# A helical minibinder against a Rhodoferax DUF2384 protein

The starting design is a 64-residue minibinder that lays its second and third helices against a largely helical surface of its target, a DUF2384 domain-containing protein from Rhodoferax sp.

Target sequence, possibly one domain of the protein: MPVTASVPTTQPDPGIVLAKATLKAATLLGFTGTVLGKVIGLSEASISRIGMGGRPLQPHTKEGELAALLVRTFSALDAMVGNDPQCRLAWLTSHNKALNGTPKDLMQTVQGLVLVTGYLDSMRTKI

Starting binder: NEEEEENLSPPARAARLREAKEELQEAQNRLFDLRQRGEGGSPEARRAYRRMYRALRIIARLAN

Modelled complex:
């Protein structure tokens, strides 16, 4: 009987996993390195080092927590708009009365990122 | 409708874009209000979601 082949996996470093997820989310949201840096509280130089694989994002740091919120925000938005990249961008750049601002701009502050994440979580959970 | 929207004159394109942005705000505010009241599974919430998504698609096509 054939058995499932064991895929050689090393348990990835959580900081590397978070870094990769963060960069992917930023790319899919259309964020530049400058915008991503403002969202998670890192310099553009640090963002560049993360992109080249030279630095992890440790989950239990301020930057790591903000990065996790960004990934969660992307996941919630993507679920709401059905994996539509242009609809994601349109939502991010359109004024939202309930948030009193443009989501992309709001996400560049800690308070705004928390508000956007919470808004999107509430919008997707009971459809 | 997508081909018609892509072939609009510049003033008509701008007017349609403004309409879609207004529709987006109305629909997502309605959906948010319904979900805050626990009515997120209601027919009204489903209609609001569809209005929201339709508006987003129009904005995406016209804003380039």
């Amino acid at each position: 009987m054939p058995v499932t082949a064991s895929v050689p996996t090393t348990q990835p470093d959580p900081g590397i996993v978070l870094a990769k997820a963060t960069l992917k989310a930023a790319t899919l949201l259309g964020f530049t390195g400058t915008v991503l840096g403002k969202v998670i509280g890192l310099s553009e130089a640090s963002i560049s080092r993360i992109g080249m694989g030279g630095r992890p994002l440790q989950p239990h740091t301020k930057e790591g927590e903000l990065a996790a919120l960004l990934v969660r925000t992307f996941s919630a938005l993507d679920a709401m708009v059905g994996n539509d990249p242009q609809c994601r961008l349109a939502w991010l750049t359109s004024h939202n009365k309930a948030l009193n601002g443009t989501p992309k701009d709001l996400m560049q502050t800690v308070q705004g990122l928390v508000l956007v994440t919470g808004y999107l979580d509430s919008m997707r959970t009971k459809i | 409708n997508e081909e018609e929207e892509e072939n609009l004159s510049p003033p008509a394109r701008a007017a349609r874009l403004r309409e879609a942005k207004e529709e987006l705000q109305e629909a997502q505010n309605r959906l948010f209000d319904l979900r805050q009241r626990g009515e997120g599974g209601s027919p009204e919430a489903r209609r609001a979601y569809r209005r929201m998504y339709r508006a987003l698609r129009i904005i995406a096509r016209l804003a380039n």

All structures and binding changes here are computational predictions, unconfirmed by measurement.

On binder helix 2, Gln28 hydrogen-bonds to target Trp91, while Leu31, Phe32 and Arg35 gather around target Met123. On helix 3, Tyr49 and Met52 cover target Met80, Tyr53 and Arg57 engage target Asp84, and Leu56, Ile59 and Ala60 follow the target helix from Gln86 to Trp91. Mutations are always in the binder, and each mutant is built on and compared with the reference, the best design so far.

## Helix 2 and the amino terminus

In the Phe32Ser/Gly41Tyr mutant, predicted recognition of the target is poorer. Phe32 originally rests on target Tyr119 and Met123, while Gly41, in a loop, only grazes target Lys126. The mutant cannot be placed reliably. Losing the aromatic packing is a plausible cause, but a bulky residue in the loop could also contribute.

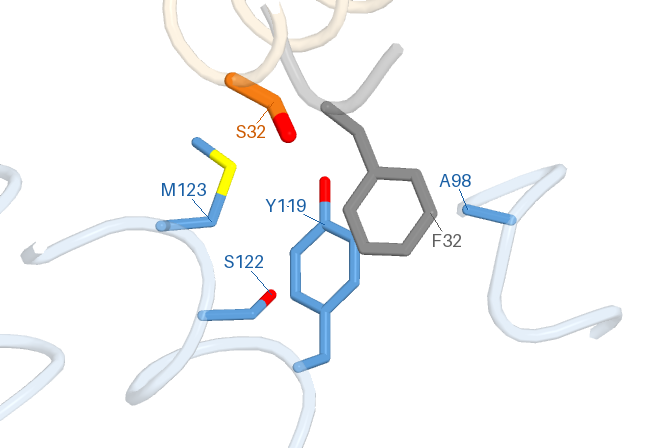
Phe32Ser, with the old side chain in gray, the new one in orange, and target Ala98, Tyr119, Ser122 and Met123 in blue. Throughout, dashed lines are the polar contacts of just the one model drawn; a bond that most other predictions lack is treated as absent in the text.

The computed binding outcome for Arg35Val is a gain, making this the new reference. Arginine hydrogen-bonds to the backbone of target Ser122 and Met123, whereas valine packs against Met123 and Lys126. A small, uncharged side chain may be a better neighbor for that lysine. Elsewhere, binder Asn29 now meets target Lys97, and Phe32 trades target Met123 for Ala98.

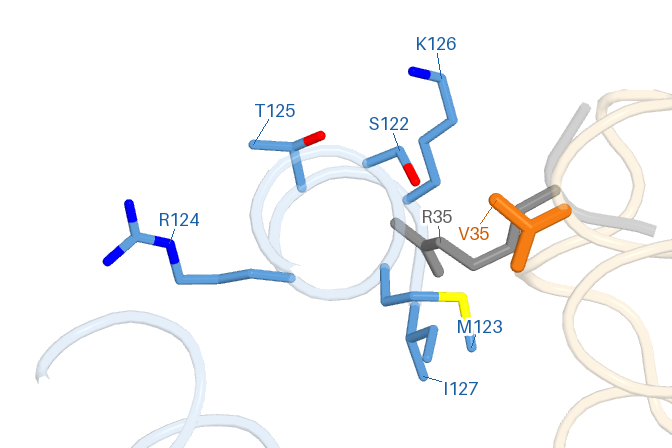
Arg35Val beside the target stretch from Ser122 to Ile127.

Asn1Ser is predicted to leave the complex essentially unchanged and is not kept. Neither residue makes a lasting contact with the target from the binder's amino terminus.

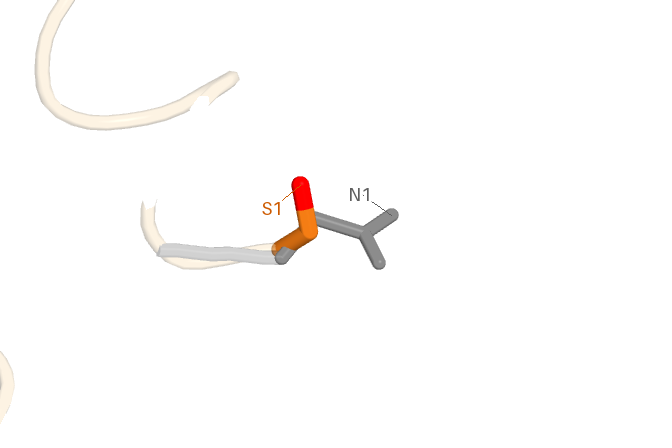
Asn1Ser, with no target residue near enough to draw.

Phe32Tyr is modeled next, and it appears to leave binding unaffected. Tyrosine keeps the ring against target Ala98 and Tyr119 and also reaches Met123. The extra contact brings no evident benefit, so phenylalanine stays.

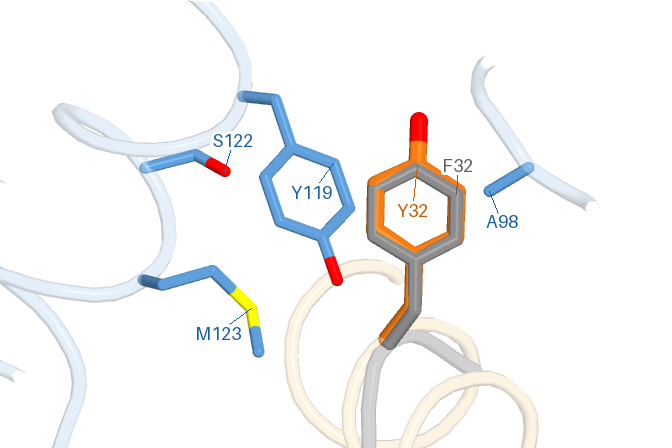
Phe32Tyr with target Ala98, Tyr119, Ser122 and Met123.

## The middle of helix 3

In the Leu56Pro mutant, predicted recognition is far poorer. Leu56 nestles against target Cys87, Ala90 and Trp91, and with proline no dependable binding mode emerges. Proline shortens the side chain and removes a backbone hydrogen-bond donor, so it probably damages both the packing and the helix.

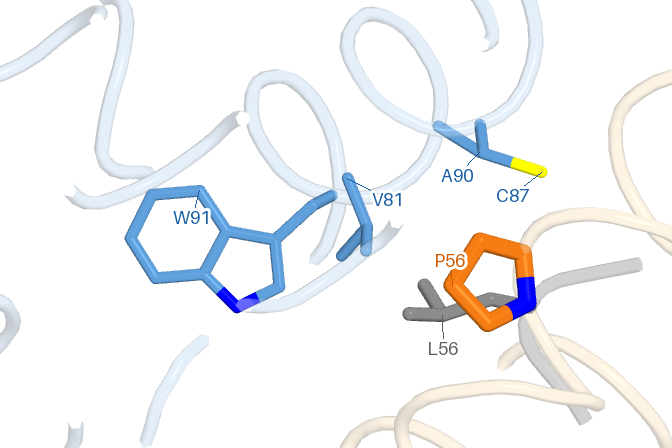
Leu56Pro facing target Val81, Cys87, Ala90 and Trp91.

For Leu56Lys, the computed outcome against the reference is a large loss, with the binder's position left uncertain. Lysine is comfortable in helices, so the likelier problem is putting a charge on the nonpolar patch that leucine covers.

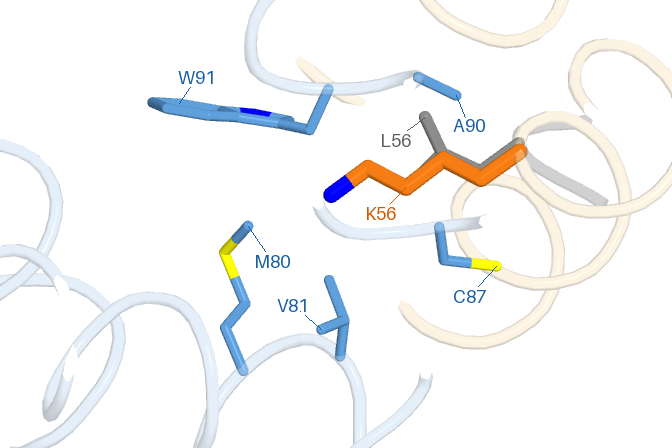
Leu56Lys, overlaid on the earlier design's pose, with target Met80, Val81, Cys87, Ala90 and Trp91.

Tyr49Met/Leu56Val is predicted to destabilize the complex severely, and its new contacts cannot be assigned. Methionine lacks the hydroxyl that lets Tyr49 hydrogen-bond to the backbone of target Met80. Valine has less reach than leucine and suits helices less well. Either mutation, or both, could be responsible.

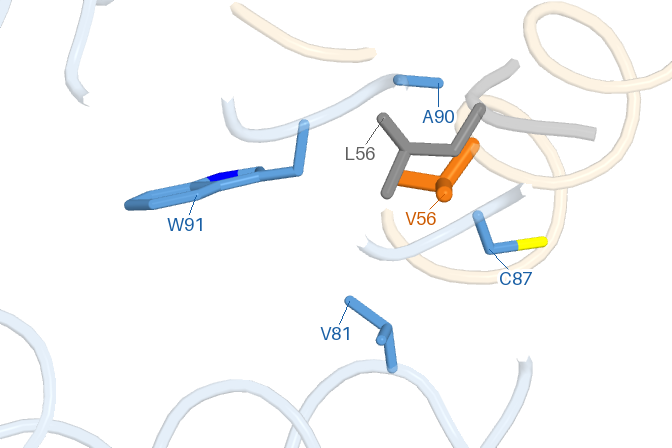
Leu56Val near target Val81, Cys87, Ala90 and Trp91.

## The connecting loop and the surface around target Trp91

When Gly40Leu is modeled, it appears to impair binding greatly. Gly40, in the loop between helices 2 and 3, only brushes target Lys126 and Ile127, and the mutant has no trustworthy placement, so contacts explain little. The turn may need backbone angles that glycine adopts most easily.

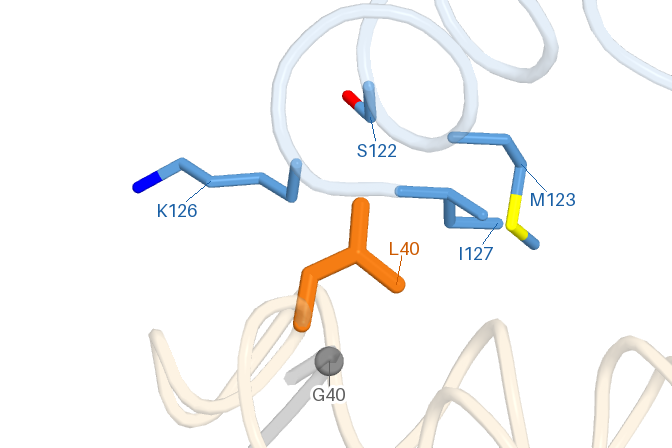
Gly40Leu with target Ser122, Met123, Lys126 and Ile127.

With Leu24Tyr, on helix 2, recognition is expected to be poorer. Leucine scarcely reaches target Ser94, while tyrosine lies against Ser94 and Trp91 and hydrogen-bonds to the latter. Binder Gln25 also picks up target Lys97. However, binder Gln28 switches its hydrogen bond from Trp91 to target Tyr119, so the new contacts may displace a better arrangement.

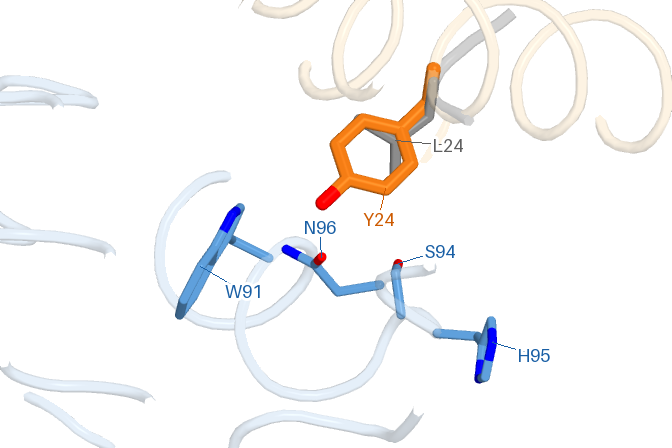
Leu24Tyr beside target Trp91, Ser94, His95 and Asn96.

The predicted outcome for Leu56His is a large loss of binding. Leucine's packing against target Cys87, Ala90 and Trp91 gives way to a poorly defined complex. A flat, polar ring seems a poor match for this patch, and the replacements together suggest that both leucine's shape and its hydrophobicity matter.

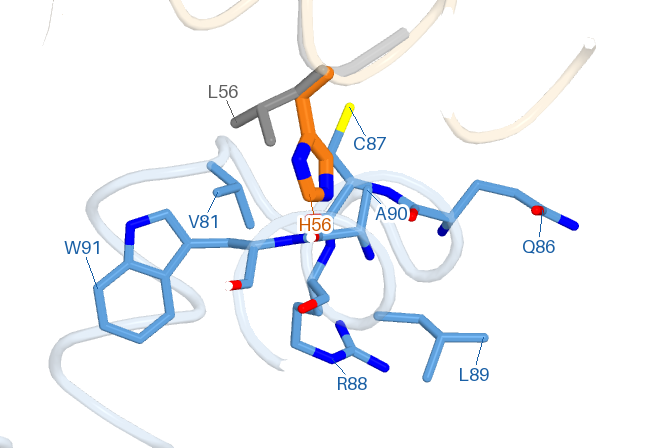
Leu56His, superposed on the earlier design's pose, with target Val81 and Gln86 through Trp91.

## Around target Asp84, Gln86 and Lys97

Asn29Asp/Tyr53Phe leaves the computed stability of the complex about the same and is not carried forward. Asp29 touches target Lys97 as asparagine does. Phe53 loses the hydrogen bond to target Asp84 but lies against it, along with Val81 and Cys87. That bond looks dispensable, unless the two mutations offset each other.

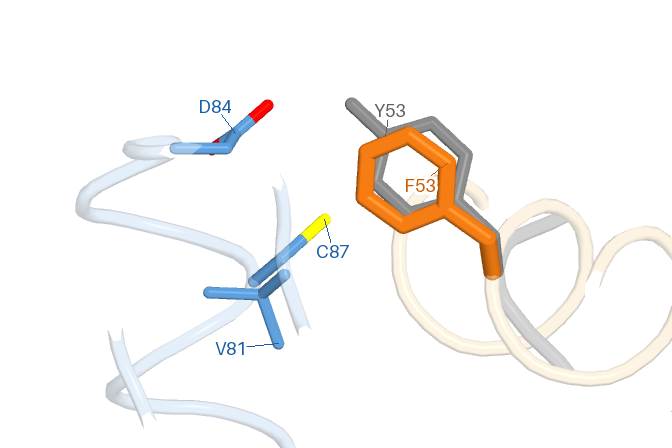
Tyr53Phe with target Val81, Asp84 and Cys87.

Modeling Ala60Gln suggests that it impairs binding. Ala60, near the end of helix 3, sits against target Gln86, and the mutant settles into no convincing orientation. There may be too little room for a longer side chain.

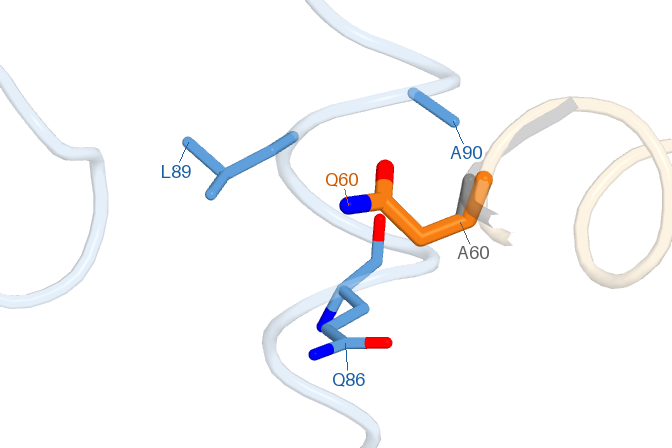
Ala60Gln near target Gln86, Leu89 and Ala90.

In the Leu24Met/Ala60Ser mutant, predicted recognition is poorer. It alters both a marginal contact with target Ser94 and the alanine packed against target Gln86, and the resulting geometry is uncertain. Serine's hydroxyl may fit badly, but its effect cannot be separated from the methionine's.

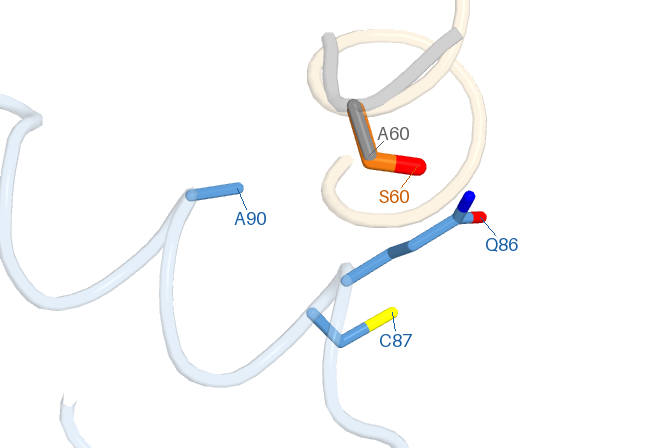
Ala60Ser with target Gln86, Cys87 and Ala90.

For Arg57Trp, the computed binding outcome is a loss. Arg57 forms a salt bridge with target Asp84 in the starting design, though in the reference it simply leans on target Cys87. Tryptophan cannot be positioned with confidence, and its rigid bulk may suit this polar edge less than a flexible, positive side chain does.

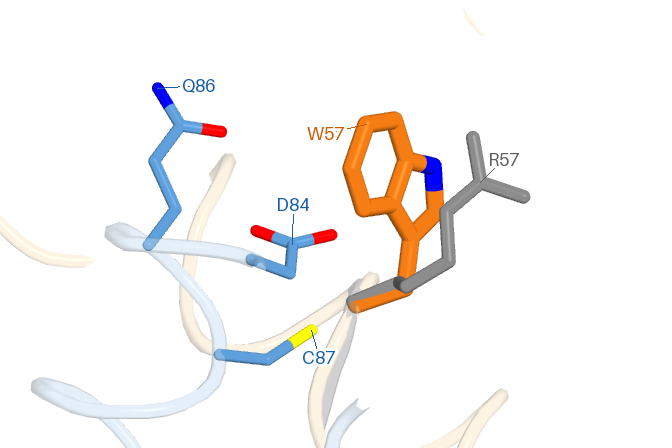
Arg57Trp beside target Asp84, Gln86 and Cys87.

## Across the faces of helices 2 and 3

Leu31Val is predicted to destabilize the complex sharply. In the reference, Leu31 reaches from helix 2 to target Met123 and Ile127, whereas the mutant has no well-defined docking. Valine is also hydrophobic, so its shorter reach or weaker helix preference is the likely cause.

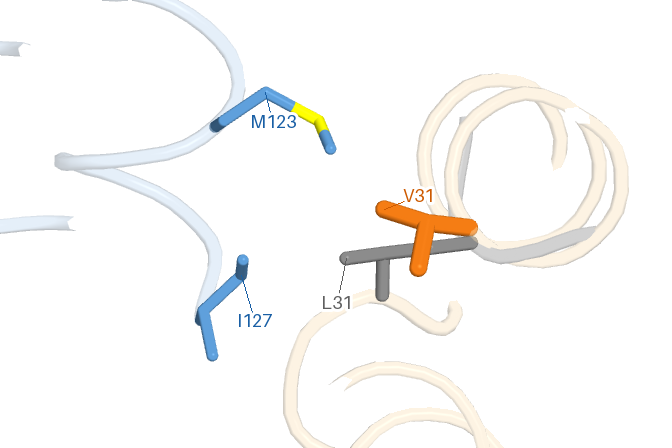
Leu31Val, laid onto the earlier design's pose, with target Met123 and Ile127.

The next mutant modeled is Asn29Asp/Ala60Gly, and it appears to enhance binding greatly, becoming the reference with Val35 retained. Asp29 stays against target Lys97, where a negative charge could help, although no salt bridge is seen. Gly60 replaces alanine's packing with a backbone hydrogen bond to target Gln86, perhaps because losing the methyl allows a closer approach. Asn29Asp brought no gain alongside Tyr53Phe, which points toward the glycine, but neither mutation is tested alone.

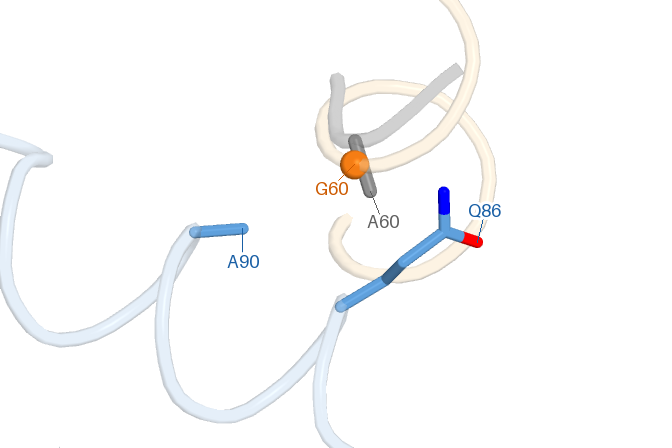
Ala60Gly with target Gln86 and Ala90.

In the Tyr53Leu mutant, predicted recognition is better, and it takes over as the reference. Tyrosine touches target Val81 and Cys87 and hydrogen-bonds to Asp84, while leucine keeps only Val81. Those contacts do not explain the gain. Leucine may favor the helix or let the neighboring side chains seat more comfortably.

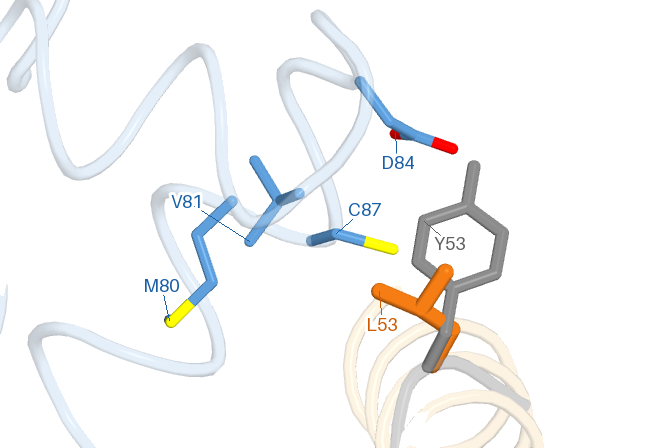
Tyr53Leu near target Met80, Val81, Asp84 and Cys87.

Against this reference, the computed outcome for Phe32Tyr is a wash, and phenylalanine is retained. Both rings rest on target Ala98 and Tyr119, so the site again seems indifferent to the hydroxyl.

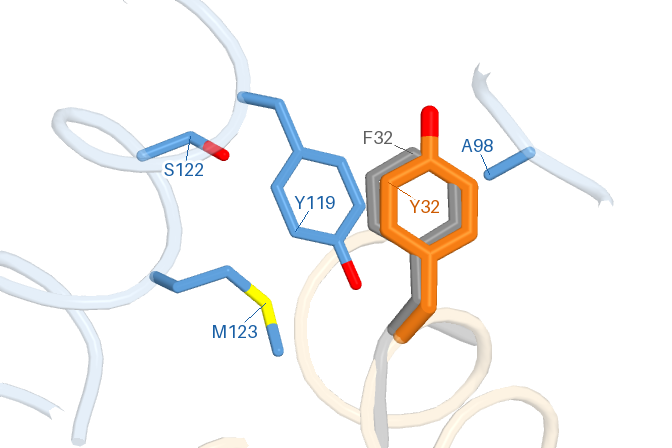
Phe32Tyr beside target Ala98, Tyr119, Ser122 and Met123.

## The whole interface

The best design overall is Asn29Asp/Arg35Val/Tyr53Leu/Ala60Gly, which has a confidently modeled interface and is predicted to bind far better than the start.

Final binder: NEEEEENLSPPARAARLREAKEELQEAQDRLFDLVQRGEGGSPEARRAYRRMLRALRIIGRLAN

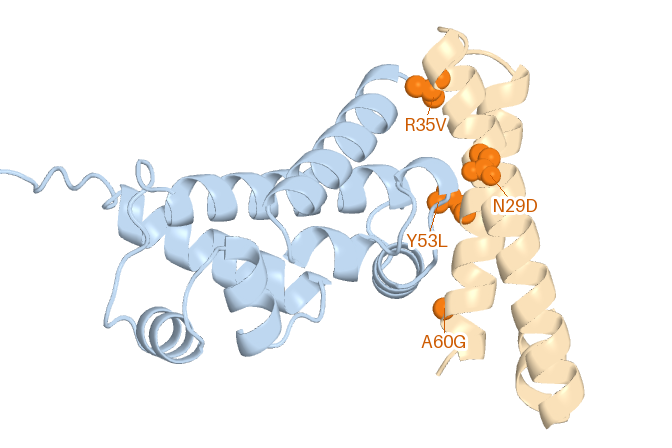
The final complex, with the target in pale blue, the binder in pale orange and the side chains that differ from the start as orange spheres.

For this target, the predictions favor a hydrophobic face built on binder Leu56 against target Cys87, Ala90 and Trp91, and binder Leu31 against target Met123 and Ile127. Either phenylalanine or tyrosine serves at 32, over target Ala98 and Tyr119. The hydrogen bonds from binder Gln28 to target Trp91 and from binder Tyr49 to the backbone of target Met80 persist, though neither is tested in isolation.

Around that core, the models prefer smaller residues: valine at 35, leucine at 53, and glycine at 60 together with aspartate at 29, with the loop glycine at 40 left in place. They disfavor proline, charged or polar residues at 56, shortening Leu31 to valine, and added bulk at 24, 40, 57 or 60. Close nonpolar fit appears to count for more here than extra side-chain hydrogen bonds.